Interviewer: What is the target?

Designer: MraZ, a transcriptional regulator from Chlorobaculum tepidum.

Interviewer: We start from a 67-residue minibinder.

Target sequence: MPGFIGREQHSVDEKGRLLIPARFRRRFLLQENDPATGAPSRSPVLYVFKADDGSLELYEPSVWSEKEQQLLKLSDFNPDERLLTTMIYARLDQTELDRSGRIALSREMLDHAGIVKDAVIIGANAKMTVWEPLRLERLLSDNASRFAPLANRYI

Starting binder: SPEEEKAKAYVKEKFEALLELFQKGALSKEKTISYARRYATAGTDDEEPSEEILKILDDFIAKIRNQ

Structure prediction before any mutation:
């Protein structure tokens, strides 16, 4: 399955809905119509995770399921592992891609990212990330000198 | 009004961040001004910014253009 690649800027509407780029939506092909009714079956679901860097991460269910399998290996008898699971799921929400190509973001998710109006959506192969535009500019500017050392170490 | 004071504080905060990025060369004049206009109108999809916010914006744009 092709990865998400590219970035676009879009606005959040008054209901907290953000347009997902059309090129990313092609991967979320709407299910074929319900043969019984002729209507579209169901909108795709996305998971929204509040990342520590102040971005939002968007996952398809299949990608999140792979991460969830690792969480299910954690022991309820280990307090640190139980705490980690709680903190991860406390940062998680679920939304649907509507027919206009938008997802709803809760006020908590928008506040986490510092998003009021504009957001930048970046494809990161298996996931999409959502940034407040100036926070993204600052991240890239503050870390510009680190790119070459990091690339040399890990690529 | 409390709402106006929040809007002014938001805009001033964003403009301070924009100025910092502009002065260190991370943003062009054009991009800095473009961001400033967007932040001045944030949360006002169908409404114009207040006169106070428009003055803050105009002063900021003039500052950027003069550098």
């Amino acid at each position: 399955m092709p990865g998400f690649i590219g970035r676009e800027q879009h606005s959040v509407d008054e209901k907290g809905r953000l347009l997902i780029p059309a090129r990313f939506r092609r991967r979320f092909l709407l299910q074929e119509n319900d043969p019984a009714t002729g209507a579209p079956s169901r909108s795709p679901v996305l998971y929204v995770f509040k990342a520590d860097d102040g971005s939002l991460e968007l996952y398809e269910p299949s990608v999140w399921s792979e991460k969830e399998q690792q969480l299910l290996k954690l022991s309820d008898f280990n307090p640190d592992e139980r705490l980690l699971t709680t903190m991860i799921y406390a940062r998680l929400d679920q939304t649907e891609l509507d027919r206009s190509g938008r997802i709803a973001l809760s006020r908590e998710m928008l506040d986490h990212a510092g998003i009021v109006k504009d957001a930048v959506i970046i494809g990161a192969n298996a996931k999409m990330t959502v940034w407040e535009p100036l926070r993204l500019e600052r991240l890239l500017s503050d870390n510009a000198s680190r790119f070459a050392p990091l690339a040399n170490r890990y690529i | 009004s409390p709402e106006e004071e929040k809007a002014k504080a938001y805009v001033k905060e964003k403009f301070e961040a924009l100025l910092e990025l502009f002065q260190k060369g991370a943003l062009s004049k054009e991009k800095t001004i473009s961001y400033a206009r967007r932040y001045a109108t944030a949360g006002t999809d169908d409404e114009e910014p207040s006169e106070e916010i428009l003055k803050i914006l105009d002063d900021f744009i003039a500052k950027i253009r003069n550098q």

Where is the site?

Designer: It spans a target helix carrying Pro133, Leu134, Glu137, Arg138, Ser141 and Asp142, strand residues including Ser11 and Asp118, and loop residues including Val116, Lys117 and Glu132. Structures and binding outcomes here are all computed, not measured. Each step mutates the template, the best design so far.

Interviewer: What does Y35I do?

Designer: It is predicted to be severely damaging. Tyr35, on the binder's second helix, rests against target Pro133 and Glu137 and hydrogen-bonds to the latter. Isoleucine is shorter and has no hydroxyl, which may be why the model cannot place this variant reliably.

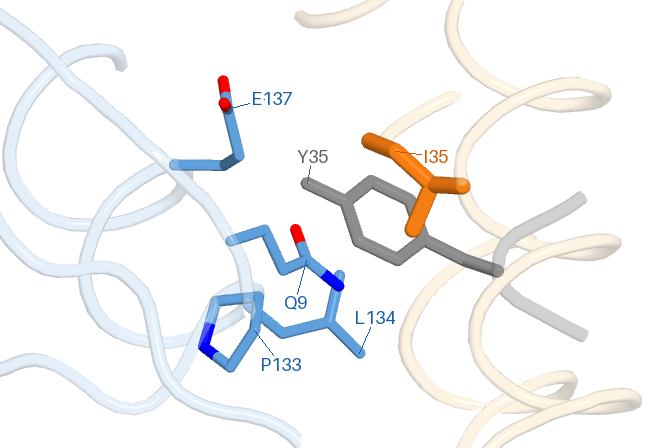
Y35I near target Pro133, Leu134 and Glu137, with the old side chain gray, the new one orange and target residues blue. In every panel, a dashed line is a polar contact in that particular model; a bond that most other predictions lack is treated as absent in the text.

Interviewer: And Y10I, K24N and R38H together?

Designer: They score far below the template, with no dependable docking. In the binder's first helix, Tyr10 leans on target Val116 and Lys24 pairs with target Asp142. In its second, Arg38 reaches target Ser11 and Asp118. Asparagine and histidine are shorter and largely uncharged, so both salt bridges may go, but the blame is not separable.

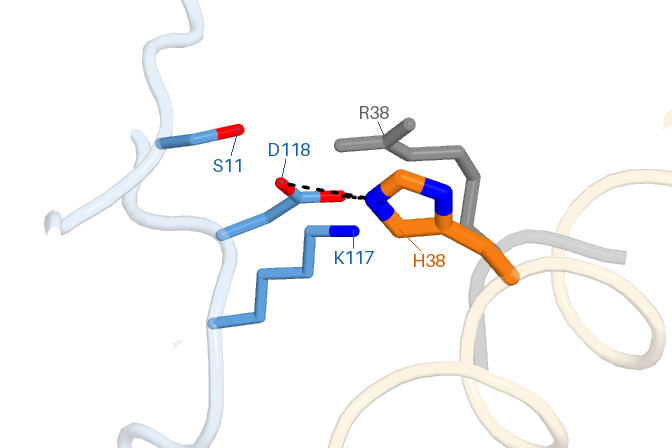
R38H beside target Ser11, Lys117 and Asp118.

Interviewer: What about L21Q, L27K and A42L?

Designer: A large predicted loss, and the placement becomes uncertain. Binder Leu21 skims the target helix, loop residue Leu27 lies against target Glu137, and second-helix Ala42 meets target Lys117. Making two leucines polar could weaken packing, while enlarging the alanine could crowd the interface.

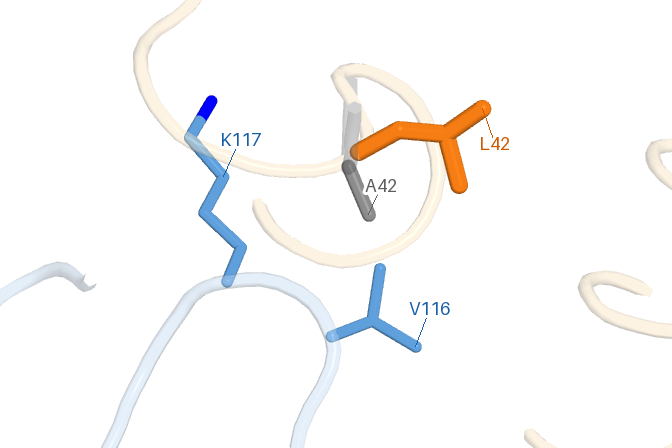
A42L, overlaid on the earlier design's pose, near target Val116 and Lys117.

Interviewer: How do A17P, Y35I and D45V fare?

Designer: The variant is much less likely to bind, by the model, which settles on no convincing complex. Y35I does that alone, so we learn little about binder Ala17 or Asp45, which only graze the target. Proline does generally disrupt helices, and position 17 lies within the first.

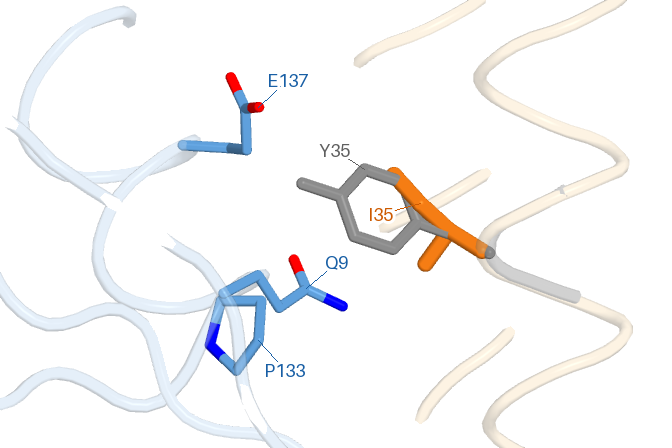
Y35I, overlaid on the earlier design's pose, near target Gln9, Pro133 and Glu137.

Interviewer: Take L27F, R38K and D45T.

Designer: They are predicted to be strongly deleterious, leaving the binding arrangement unresolved. Lysine keeps binder Arg38's charge but lacks the forked tip that engages target Ser11 and Asp118. The two loop mutations, including a bulkier side chain by target Glu137, could also contribute.

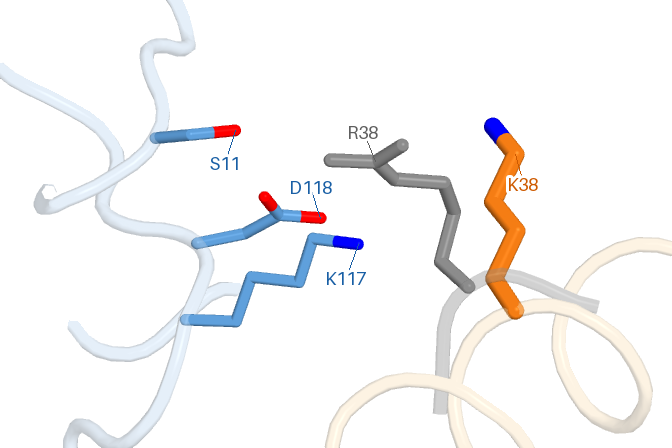
R38K with target Ser11, Lys117 and Asp118.

Interviewer: What happens with R38Y alone?

Designer: It scores far below the template. A neutral ring cannot replace the salt bridge to target Asp118, and no trustworthy pose emerges. Both the missing charge and the rigid bulk may matter.

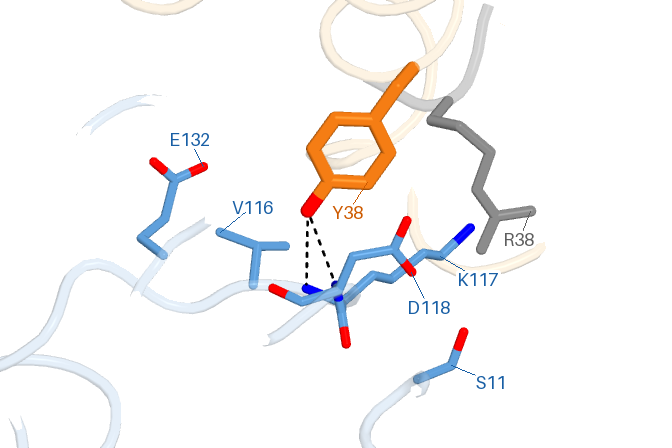
R38Y among target Ser11, Val116, Lys117, Asp118 and Glu132.

Interviewer: And A26E?

Designer: A predicted loss. Ala26, in a binder loop, just brushes target Ser141. Glutamate packs against that serine, but binder Leu27 loses its contact with target Glu137. The exchange appears unfavorable, perhaps also because it brings negative charge toward a helix with acidic residues.

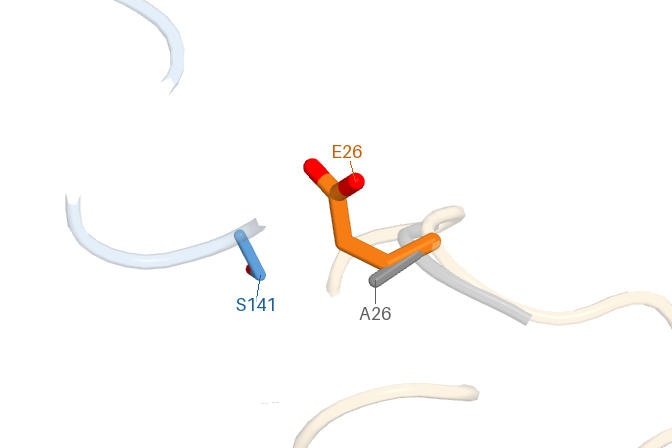
A26E next to target Ser141.

Interviewer: What does Y39I do?

Designer: It is predicted to be highly damaging. Tyr39, on the binder's second helix, nestles against target Glu132 and Leu134, hydrogen-bonding to Glu132 and to the Leu134 backbone. Isoleucine's side chain can make neither bond, and the model finds no reliable fit.

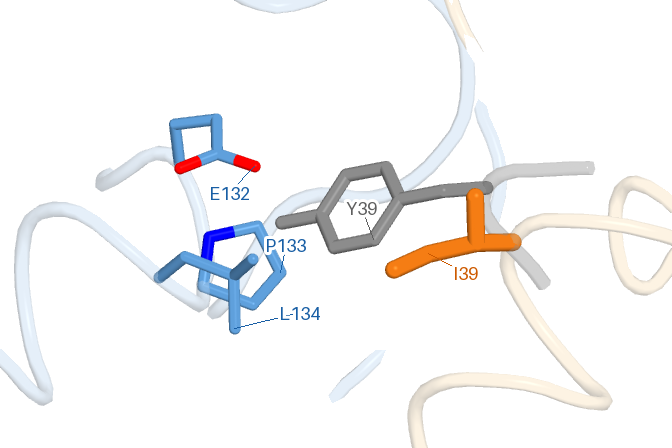
Y39I beside target Glu132, Pro133 and Leu134.

Interviewer: How about E20R, R38M and G43L?

Designer: Together they score below the template. Reversing the charge at binder Glu20, in the first helix, removes its salt bridge to target Arg138. Binder Met38 trades polar bonds for packing on target Asp118 and Pro133. Binder Leu43, in a loop, settles on target Val116, and binder Lys24 gains a hydrogen bond to target Ser141. These additions seemingly cannot repay the lost charge pairs.

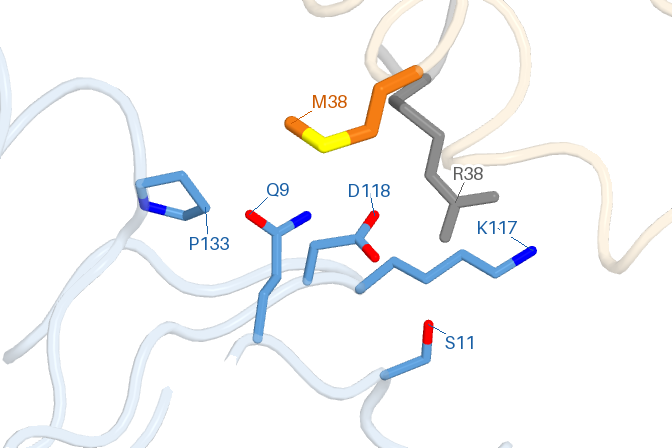
R38M among target Gln9, Ser11, Lys117, Asp118 and Pro133.

Interviewer: And Y10A, K24S and K31E?

Designer: A steep predicted loss, without a credible docked structure. The shorter side chains give up the ring against target Val116 and the charge facing target Asp142. Glu31, on the binder's second helix, also puts an acid near target Glu137. Any of these could be responsible.

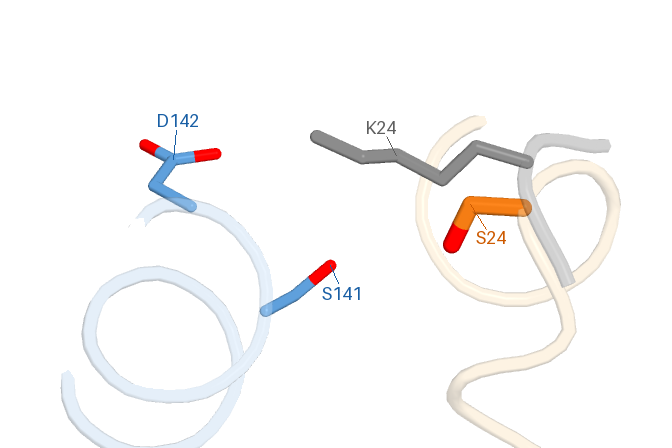
K24S near target Ser141 and Asp142.

Interviewer: What comes of E4L, K24R and T41V?

Designer: They are predicted to be beneficial, and this becomes the template. Binder Arg24 keeps the salt bridge to target Asp142 and adds a hydrogen bond to target Ser141, as arginine's broad tip allows. Binder Leu4 and Val41 make no lasting target contact, and binder Lys14 loses its pairing with target Glu132. Arg24 is a plausible contributor, but no variant isolates it.

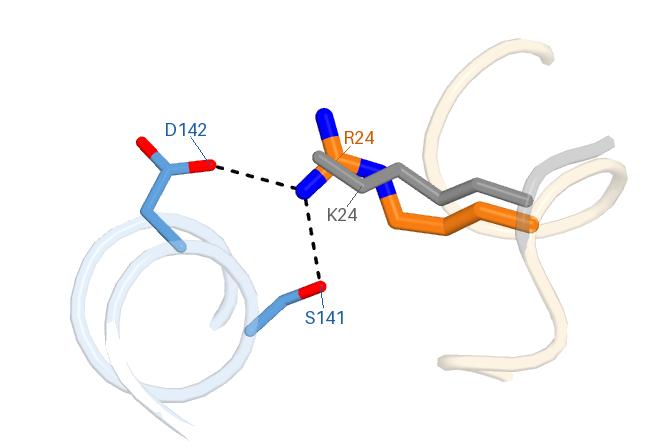
K24R with target Ser141 and Asp142.

Interviewer: What about Y39K?

Designer: It scores far below the new template, with no dependable placement. Lysine might seem a match for target Glu132, but a flexible, charged chain is probably a poor substitute for a ring that also covers target Leu134 and bonds to its backbone.

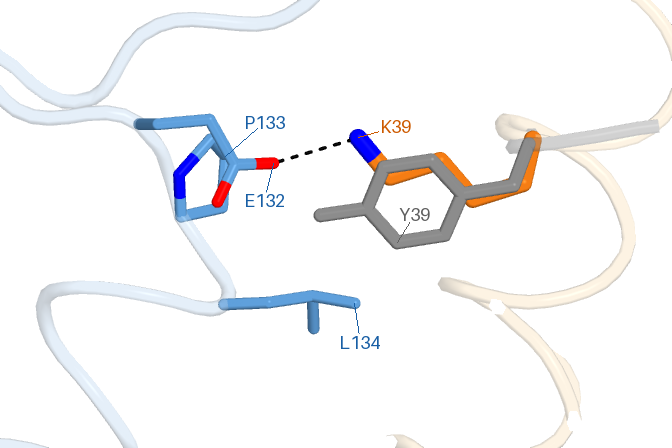
Y39K beside target Glu132, Pro133 and Leu134.

Interviewer: And A17E?

Designer: A predicted gain, so it carries forward. In the template, binder Ala17 packs against target Leu134. Glutamate only skims Leu134 and target Arg138, and binder Leu21 also loses its packing on Leu134. Those contacts don't explain the gain, though attraction to Arg138 might.

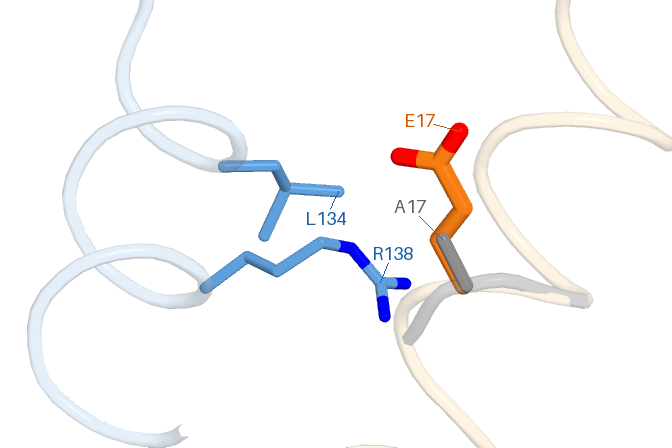
A17E near target Leu134 and Arg138.

Interviewer: What does G43M do?

Designer: It is predicted to be advantageous and joins the template. The binder's loop glycine has no persistent contact, and methionine only lightly touches target Val116. That is thin evidence for a cause, though replacing glycine may also steady the loop. In this template, binder Glu17 forms a salt bridge with target Arg138.

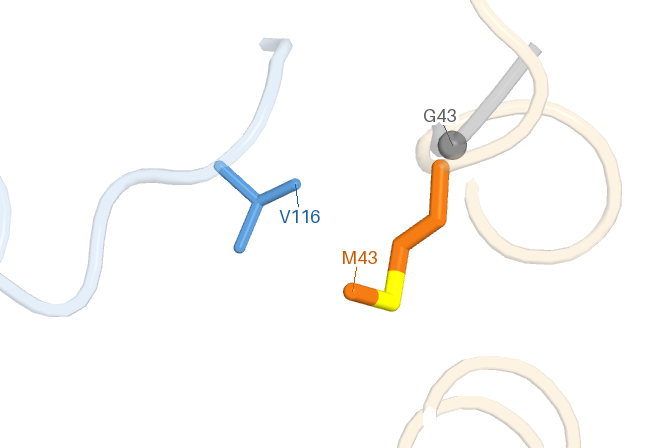
G43M next to target Val116.

Interviewer: How do L21M, R24V and A42E fare?

Designer: They are predicted to be severely deleterious. Binder Met21 spreads across more of the target helix, but binder Val24 loses the bonds to target Ser141 and Asp142. Binder Glu42 hydrogen-bonds to the backbone of target Lys117 and Asp118, yet sits close to Asp118's negative charge. The binder's Arg38 also lets go of target Ser11, and its Asp46 of target Lys117. Lost polar bonds and repulsion probably outweigh the new contacts.

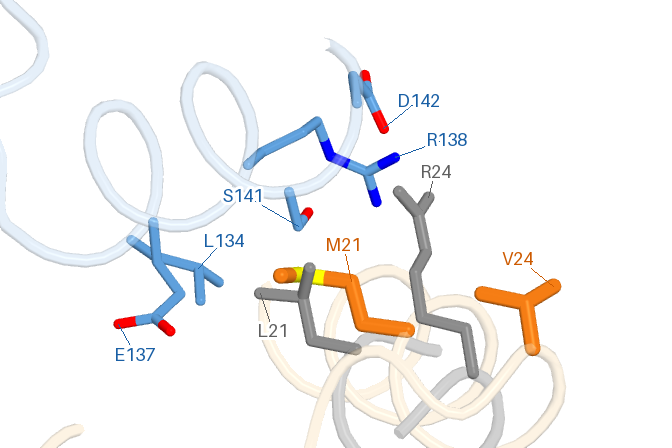
L21M and R24V along target Leu134, Glu137, Arg138, Ser141 and Asp142.

Interviewer: What does Y39I do on this template?

Designer: Again a large predicted loss, although here the binder still docks. Isoleucine hardly reaches target Asp118 and Leu134, and the tyrosine's hydrogen bonds vanish. Binder Leu21 packs more widely, but binder Glu17 lands near like-charged target Glu132, and the bonds to target Ser11 and Lys117 go. This suggests Tyr39 helps position the whole interface.

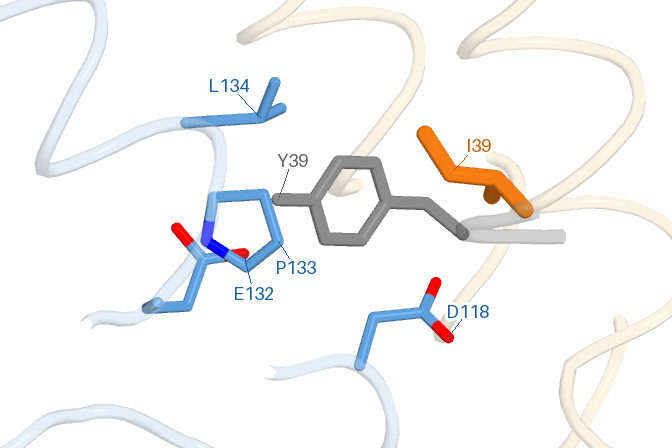
Y39I among target Asp118, Glu132, Pro133 and Leu134.

Interviewer: And A42V?

Designer: It scores far below the template. Valine presses on target Val116 and Lys117, which alanine only grazes here, and binder Arg38 gains packing on target Asp118. But binder Glu17 loses its salt bridge to target Arg138, and binder Tyr39 its bond to the target Leu134 backbone. The extra bulk may nudge the binder out of position.

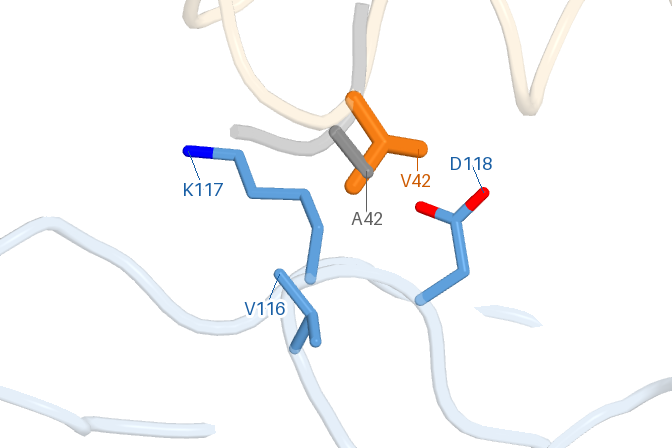
A42V beside target Val116, Lys117 and Asp118.

Interviewer: What about R38K by itself?

Designer: It is less likely to bind, by the model. Lysine only brushes target Gln9 and Asp118, without arginine's salt bridge or its hydrogen bond to target Ser11. Binder Glu17 also parts from target Arg138. Positive charge alone appears insufficient.

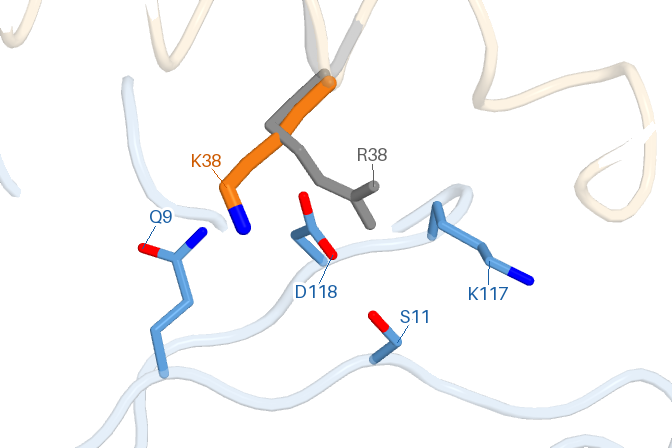
R38K near target Gln9, Ser11, Lys117 and Asp118.

Interviewer: And R38S?

Designer: It is predicted to be deleterious. Serine scarcely touches target Asp118, and both of arginine's interactions disappear. Taken with the other substitutions, this suggests the position needs arginine's reach, charge and hydrogen-bonding geometry together.

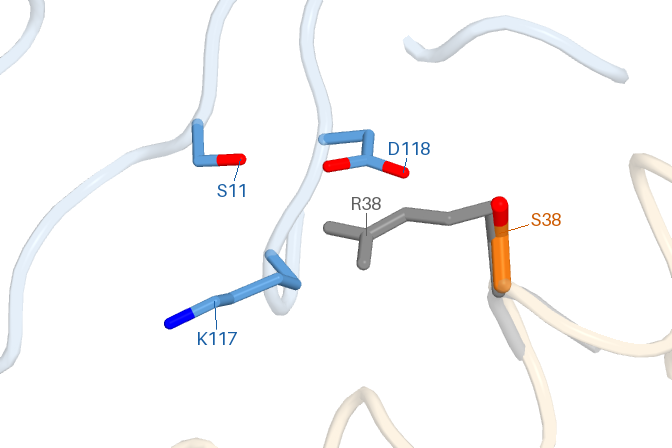
R38S with target Ser11, Lys117 and Asp118.

Interviewer: Which design comes out best?

Designer: The one carrying E4L, A17E, K24R, T41V and G43M. It scores far above the start, and its interface is predicted with confidence.

Final binder: SPELEKAKAYVKEKFEELLELFQRGALSKEKTISYARRYAVAMTDDEEPSEEILKILDDFIAKIRNQ

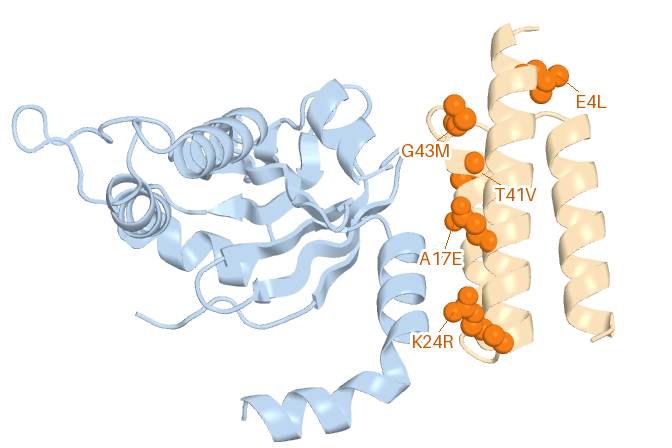
The final complex, with the target pale blue, the binder pale orange and side chains that differ from the start as orange spheres.

Interviewer: So what does this target want from a binder?

Designer: The predictions favor a second helix carrying Tyr35 against target Pro133 and Glu137, Tyr39 against target Glu132 and Leu134, and Arg38 reaching target Ser11 and Asp118. Every single substitution tried at those positions scores lower.

On the binder's first helix, they favor Glu17 and Glu20 facing target Arg138, and Arg24 bridging target Ser141 and Asp142, though the evidence for positions 20 and 24 comes from combined mutations. Methionine is preferred to glycine at binder position 43. Around these, the binder's Tyr10, Leu18, Leu21 and Leu27 supply packing, while its Lys31 and Asp46 pair with target Glu137 and Lys117. None of those is tested alone.

The predictions argue against glutamate at binder position 26, extra bulk in place of Ala42, and any added packing that costs the existing hydrogen bonds and salt bridges.